# Side-chain changes in a nanobody designed against a Natranaeroarchaeum transcriptional regulator

## The starting interface

The starting design was a 120-residue nanobody (VHH) directed at a helix-turn-helix transcriptional regulator from Natranaeroarchaeum, whose sequence here may represent a single domain. None of these binders was made or assayed, and all structures and effects on binding are computational predictions.

Target: MSQVGHHAPLPEGITSPRAKLVYLHIAVSGGASVQELEQTLRMSKLALFGVLDSLESAGFISQVDHRYTCKT

Starting nanobody: QVQLQESGGGLVQPGGSLRLSCAASGSLSSISRVGWYRQDPGKGRELVALIFKDGETDYAGSVKGRFTISRDNAKNTVYLEMSSLKPEDTAVYYCNAVQTRRGEPSRRFWGQGTQVTVSS

The predicted pose of the binder on its target:
Amino acid sequence: MSQVGHHAPLPEGITSPRAKLVYLHIAVSGGASVQELEQTLRMSKLALFGVLDSLESAGFISQVDHRYTCKT
Amino acid sequence: QVQLQESGGGLVQPGGSLRLSCAASGSLSSISRVGWYRQDPGKGRELVALIFKDGETDYAGSVKGRFTISRDNAKNTVYLEMSSLKPEDTAVYYCNAVQTRRGEPSRRFWGQGTQVTVSS
Repeated sequence: MSQVGHHAPLPEGITSPRAKLVYLHIAVSGGASVQELEQTLRMSKLALFGVLDSLESAGFISQVDHRYTCKT
Repeated sequence: QVQLQESGGGLVQPGGSLRLSCAASGSLSSISRVGWYRQDPGKGRELVALIFKDGETDYAGSVKGRFTISRDNAKNTVYLEMSSLKPEDTAVYYCNAVQTRRGEPSRRFWGQGTQVTVSS
């Protein structure tokens, strides 16, 4: 029986602190725009897109229109 | 569907300049952003410059003031002008384009890379 009410904390393979922070925010909020992530996490666009691009390339998130969501 | 080809790399002395080109096959009209990454052997890729569809740009602190990204829509090409080059800038440089279309997952495309070597 799977654990109910617990999150798996992070997928294996997300190693940098910034990548963990960005991923968790997207997961907890059920999706986020770049603007929301910039404002909430106070990251520059370049730093944020570097992280988002890495997470997306590794298959942990995807983007449709203006929102990033976690891939299951 | 989008293919990218980098060119303009080479060997240059410290303090020198190079201009990299990223020529795209097909229109850049659906491309929301283009980035230049660089990579040392055995390391991950570092994003150093971005240009957005609206022309806004951003740079890594390590290259700000020395590198300039620009776009020529008539030539379907994005440039990275690099000046005041340092040995630390030695890397393979890749361009990357992110394609967005309404209601579809975004897609990204990579070039094959061009070597930049800064050595006396």

Residues are numbered sequentially along each chain, without an antibody numbering scheme.

The nanobody lay across a helical surface of the target and reached an adjoining strand. Its L47, L50 and F52 gathered around target F49, with L47 also covering target L46 and G50. Target D53 formed salt bridges with binder R33 and R108 and a hydrogen bond with binder Y37. In CDR2, E56 paired with target K45 and D58 met target L46. In CDR3, S106 made a backbone hydrogen bond with the strand at target Q63.

Each mutant was built on, and compared with, the best design up to that point, called the current lead. Changes always refer to binder residues.

## CDR2 and CDR3 on either side of the site

The first mutant, D58E+T100V, had a positive predicted effect. In CDR2, D58 had hydrogen-bonded to the backbone of target L46, whereas the longer E58 gave up that bond and packed against both target K45 and L46. In CDR3, T100 had only grazed target Q63, while V100 rested against target D65. Either gain in packing could account for the result. This mutant became the current lead.

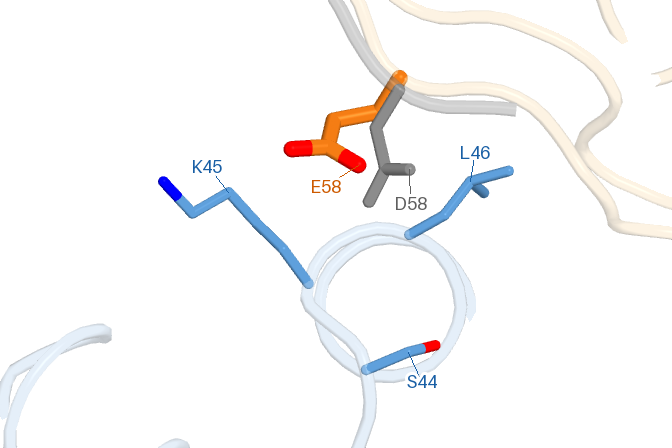
D58E beside target S44, K45 and L46, with the old side chain in gray, the new one in orange and target residues in blue. In every panel, a dashed line is a polar contact in that particular model; the discussion ignores those that don't recur across predictions.

For L50R+S106P, the predicted effect was strongly negative. The complex could not be modelled reliably, leaving the new contacts unknown. L50 had lain against target F49, where a charged arginine would probably be hard to bury. S106 had bonded to the backbone of target Q63, and proline lacks the amide hydrogen often needed for such pairing. Neither explanation was isolated.

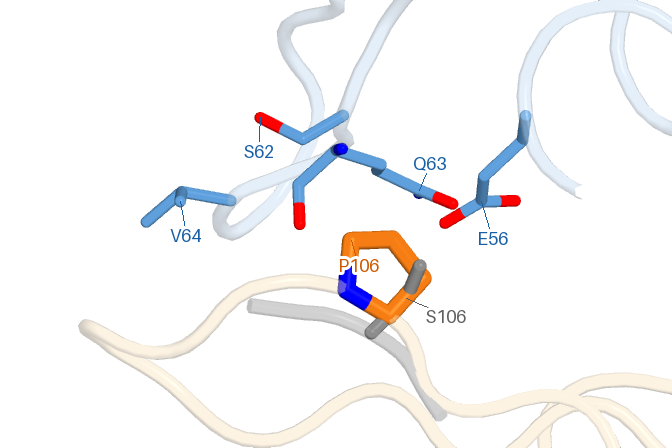
S106P laid onto the earlier design's pose, with target E56, S62, Q63 and V64.

## CDR1 and neighbouring contacts

R33K+E58D also produced a large negative predicted effect. In CDR1, K33 still leaned on target F49 but lost the arginine's salt bridge to target D53 and hydrogen bond to target Y68. The shorter D58 kept target L46 and lost target K45. Lysine preserves the charge, so the missing bonds suggested that arginine's reach and broad guanidinium group mattered, although position 58 may have contributed.

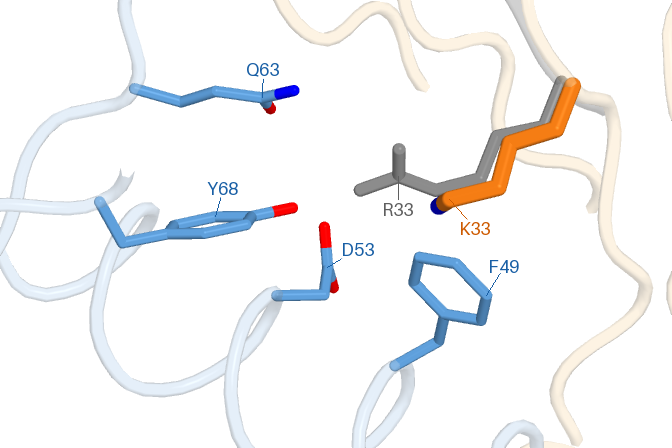
R33K with target F49, D53, Q63 and Y68.

The predicted effect of V100I+R108H was neutral. I100 packed against target D65 as valine had. In CDR3, H108 kept contact with target D53 and hydrogen-bonded to target E56, but gave up the arginine's salt bridges to both and its hydrogen bond to target S57. Binder R33 and P105 also lost contact with target Y68 and V64, respectively. The changes may have been individually harmless or may have offset each other, and neither was kept.

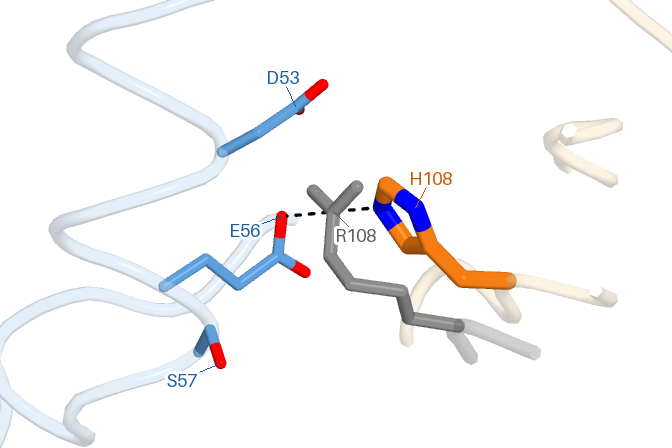
R108H with target D53, E56 and S57.

Y59R+R102Q likewise gave a neutral predicted effect and was not retained. Position 59 in CDR2 only brushed target L46, and position 102 in CDR3 only brushed target D65, both before and after the changes. Such peripheral side chains probably contributed little.

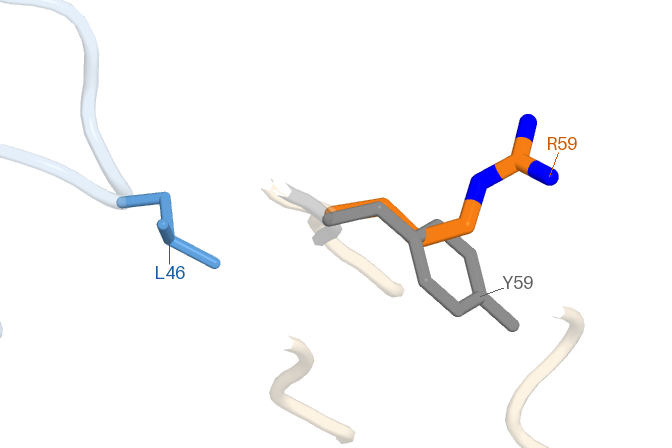
Y59R next to target L46.

With L50V+V100L, the predicted effect was negative. The shorter V50 touched target L46 in place of F49, while L100 kept the contact with target D65. Binder F52 and E58 both lost their packing against target K45. Poorer coverage of the helical surface was a plausible cause, though the larger residue at position 100 could also have played a part.

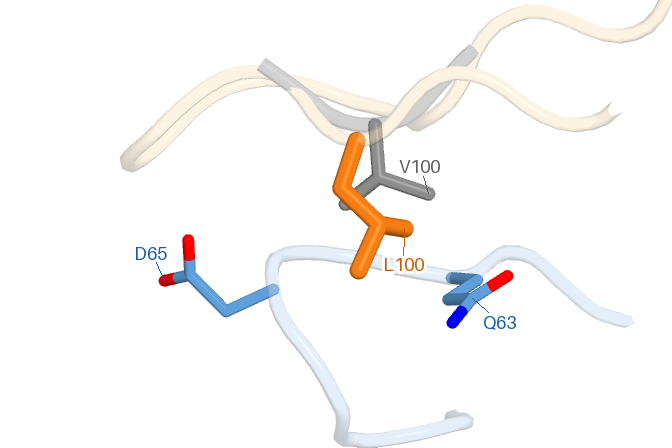
V100L with target Q63 and D65.

The single change R33T had a strongly negative predicted effect. Threonine still touched target F49 but, short and uncharged, made no bond to target D53 or Y68. New contacts from binder V100 to target H66 and binder S106 to target Q63 did not compensate. This established the importance of R33 in the models and, as with lysine, showed that touching target F49 was not enough.

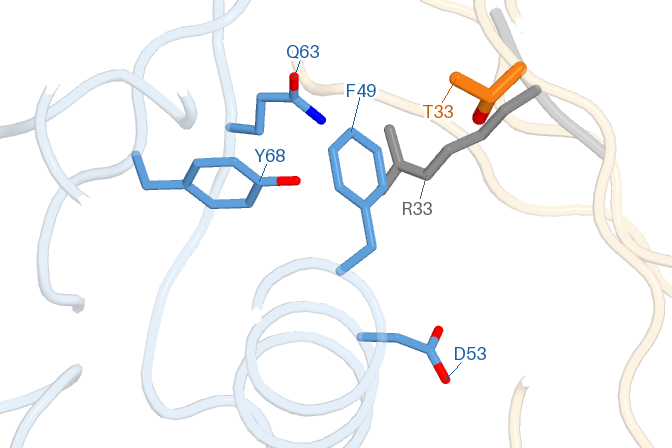
R33T with target F49, D53, Q63 and Y68.

## The CDR3 backbone and CDR2 side chains

Y59V+S106N was negative in its predicted effect. V59 remained as marginal as the tyrosine. N106 preserved the backbone pairing with target Q63, but exchanged serine's hydrogen bond to target E56 for another to Q63. Binder V100 came away from target D65, and binder R33 from target Y68. The larger side chain may have shifted CDR3, although an indirect effect of V59 could not be excluded.

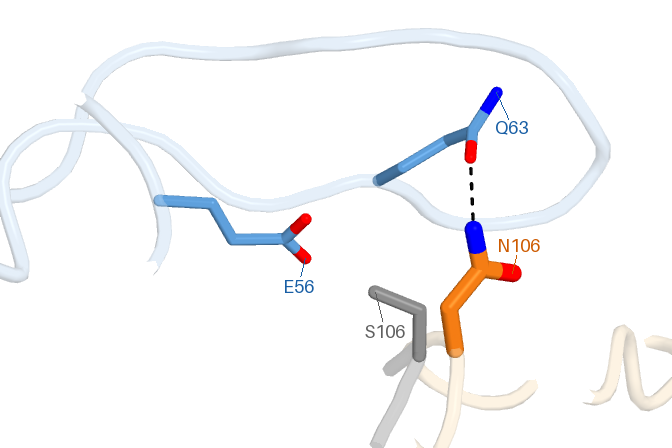
S106N with target E56 and Q63.

A large negative predicted effect followed from E56Y+E104Y. No dependable binding arrangement emerged. In the current lead, binder E56 lay only loosely against target K45, and E104 in CDR3 skimmed target Q63, V64 and D65, so the earlier contacts did not explain the size of the loss. Replacing two charged residues with bulky rings may have disturbed the loops or the overall electrostatics.

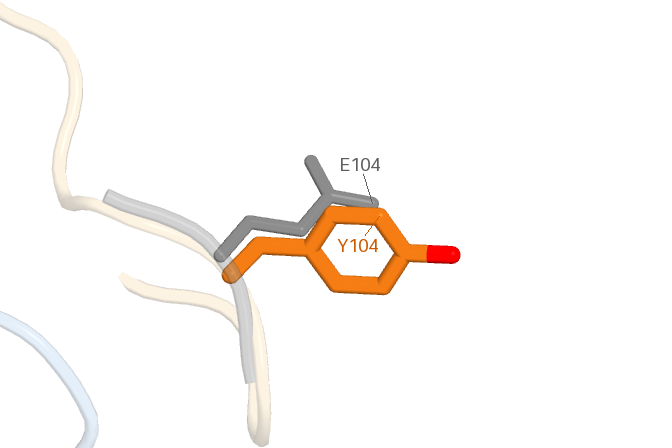
E104Y, with no target residue near enough to be drawn.

For F52T+S106T, the predicted effect was again strongly negative. F52 in CDR2 had packed against target K45 and F49, whereas T52 made no persistent contact. T106 remained well bonded to target Q63 but lost serine's bond to target E56. Uncovering part of the hydrophobic patch was a likely cost, but the branched side chain at position 106 may have added to it.

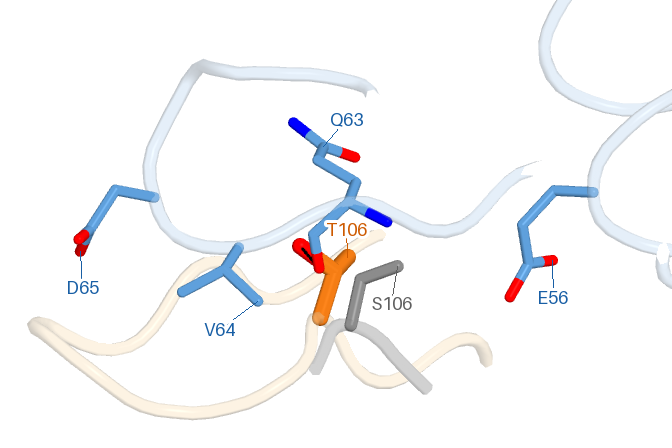
S106T with target E56, Q63, V64 and D65.

## CDR1 and CDR2 around target F49

S32D+F52L had a positive predicted effect. In CDR1, S32 had made no lasting contact, and D32 just reached target H66. L52 kept the hydrophobic contact with target F49 and released target K45. Binder E58 now hydrogen-bonded to the backbone of target K45 and L46, despite approaching the like-charged target E38. Binder R33 lost its bond to target Y68, which was evidently dispensable. This mutant became the current lead.

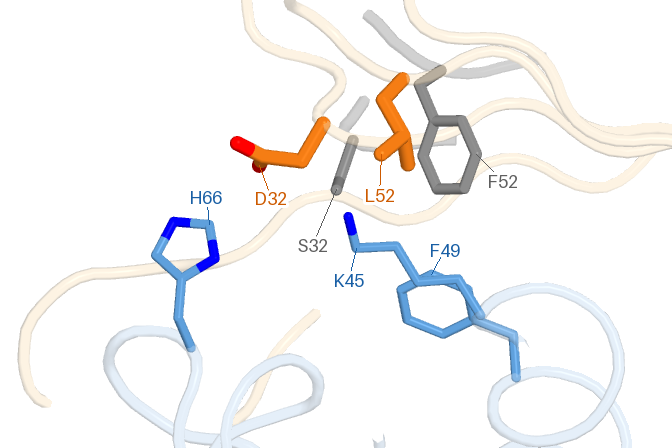
F52L and S32D with target K45, F49 and H66.

The predicted effect of the reversion L52F was negative. Phenylalanine regained target K45 and the bond from binder R33 to target Y68 returned, but binder E58 lost its hydrogen bonds to the target backbone. Because D32 stayed in place, this comparison isolated an advantage for leucine, which was retained. Leucine appeared large enough to reach target F49, unlike threonine, yet small enough to let E58 settle against the helix.

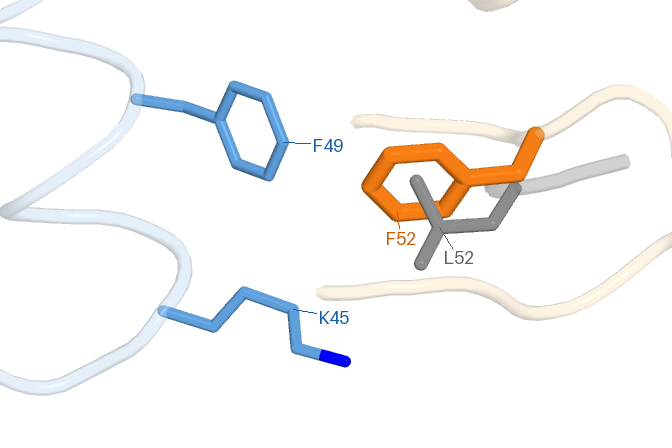
L52F with target K45 and F49.

## CDR3 along the target strand and helix

R102M was neutral in its predicted effect. Methionine packed against target D65, which arginine had scarcely reached. The added contact at the rim apparently offered little, and R102 was kept.

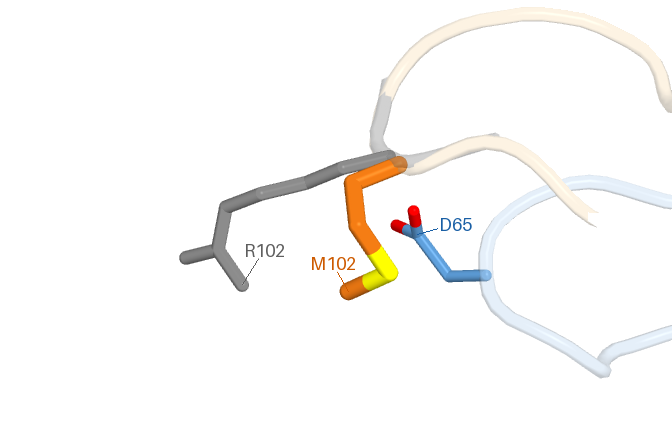
R102M next to target D65.

For S106Y, the predicted effect was negative. Tyrosine maintained backbone pairing and packing with target Q63 but lost serine's additional hydrogen bond to it. The backbone bond between binder R101 and target D65 also disappeared, suggesting that the ring pushed the loop out of position. Every replacement of S106 had occurred in a mutant with a negative predicted effect, consistent with a need for a small residue, though only tyrosine was examined alone.

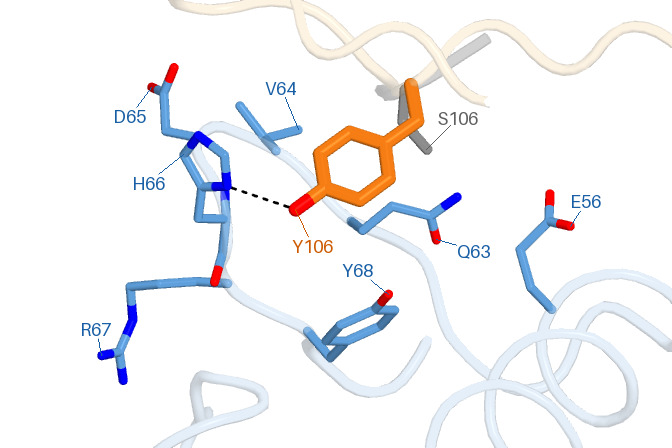
S106Y with target E56, Q63, V64, D65, H66, R67 and Y68.

R102H gave a neutral predicted effect. Histidine both packed against and hydrogen-bonded to target D65, where arginine had made only glancing contact. As with methionine, more contact brought no benefit, perhaps because water competes well for an exposed aspartate. The current lead was unchanged.

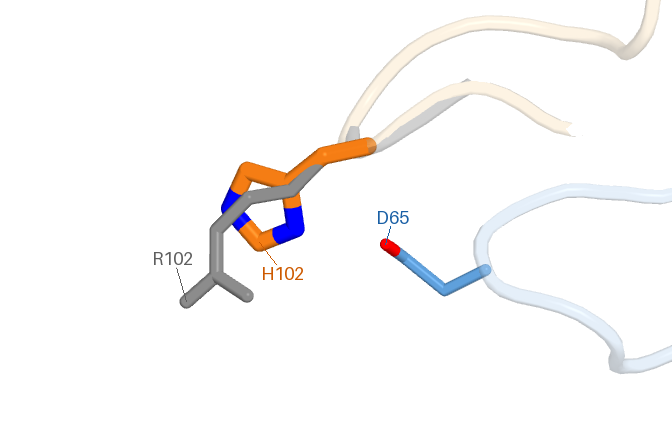
R102H next to target D65.

Introduced alone, R108H had a positive predicted effect. Histidine replaced the salt bridges to target D53 and E56 with packing against D53 and a hydrogen bond to E56. Binder V100 gained contact with target Q63, while binder G103 lost its backbone bond to target D65. The compact ring may have let CDR3 sit more closely, although the contacts did not fully explain the gain. The earlier neutral result could have reflected the accompanying V100I or the different residues then at positions 32 and 52. This mutant became the current lead.

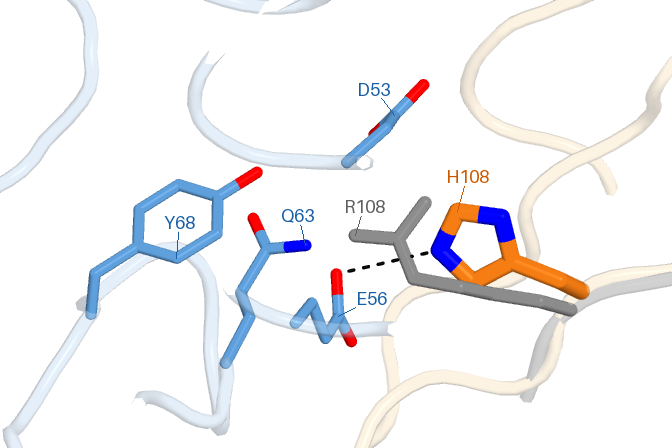
R108H with target D53, E56, Q63 and Y68.

## The whole interface

The best design overall carried S32D+F52L+D58E+T100V+R108H. Its predicted effect relative to the start was strongly positive, and its interface was modelled with confidence.

Final nanobody: QVQLQESGGGLVQPGGSLRLSCAASGSLSSIDRVGWYRQDPGKGRELVALILKDGETEYAGSVKGRFTISRDNAKNTVYLEMSSLKPEDTAVYYCNAVQVRRGEPSRHFWGQGTQVTVSS

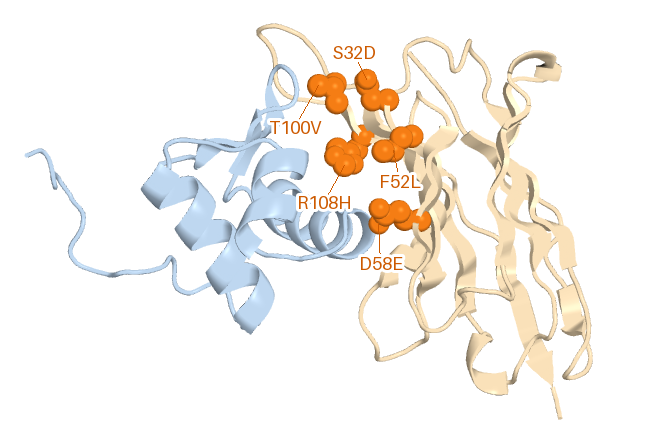
The final complex, with the target in pale blue, the binder in pale orange and side chains that differ from the start as orange spheres.

The predictions favored hydrophobic coverage of target L46 and F49, supplied by binder L47 and L50. Leucine was preferred to phenylalanine at binder position 52, perhaps mainly for the room it left, since it was not among the final model's main contacts. Target D53 called for arginine at binder position 33, supported by Y37, while histidine at 108 suited target D53 and E56. Near target K45, the favored design had binder E56 forming a salt bridge and E58 bonding to the helix backbone. Along target Q63 to H66, it used a small serine at 106, a compact hydrophobic valine at 100 and backbone pairing through residues 101 and 106. Binder Y37 and L47 were never varied, so their roles rested on contacts alone.

The predictions argued most directly against replacing binder R33 or placing an aromatic ring at 52 or 106. Paired changes also cautioned against a charged or shorter residue at 50, threonine at 52, and tyrosines at 56 and 104 together. Extra contacts from binder position 102 offered no predicted gain.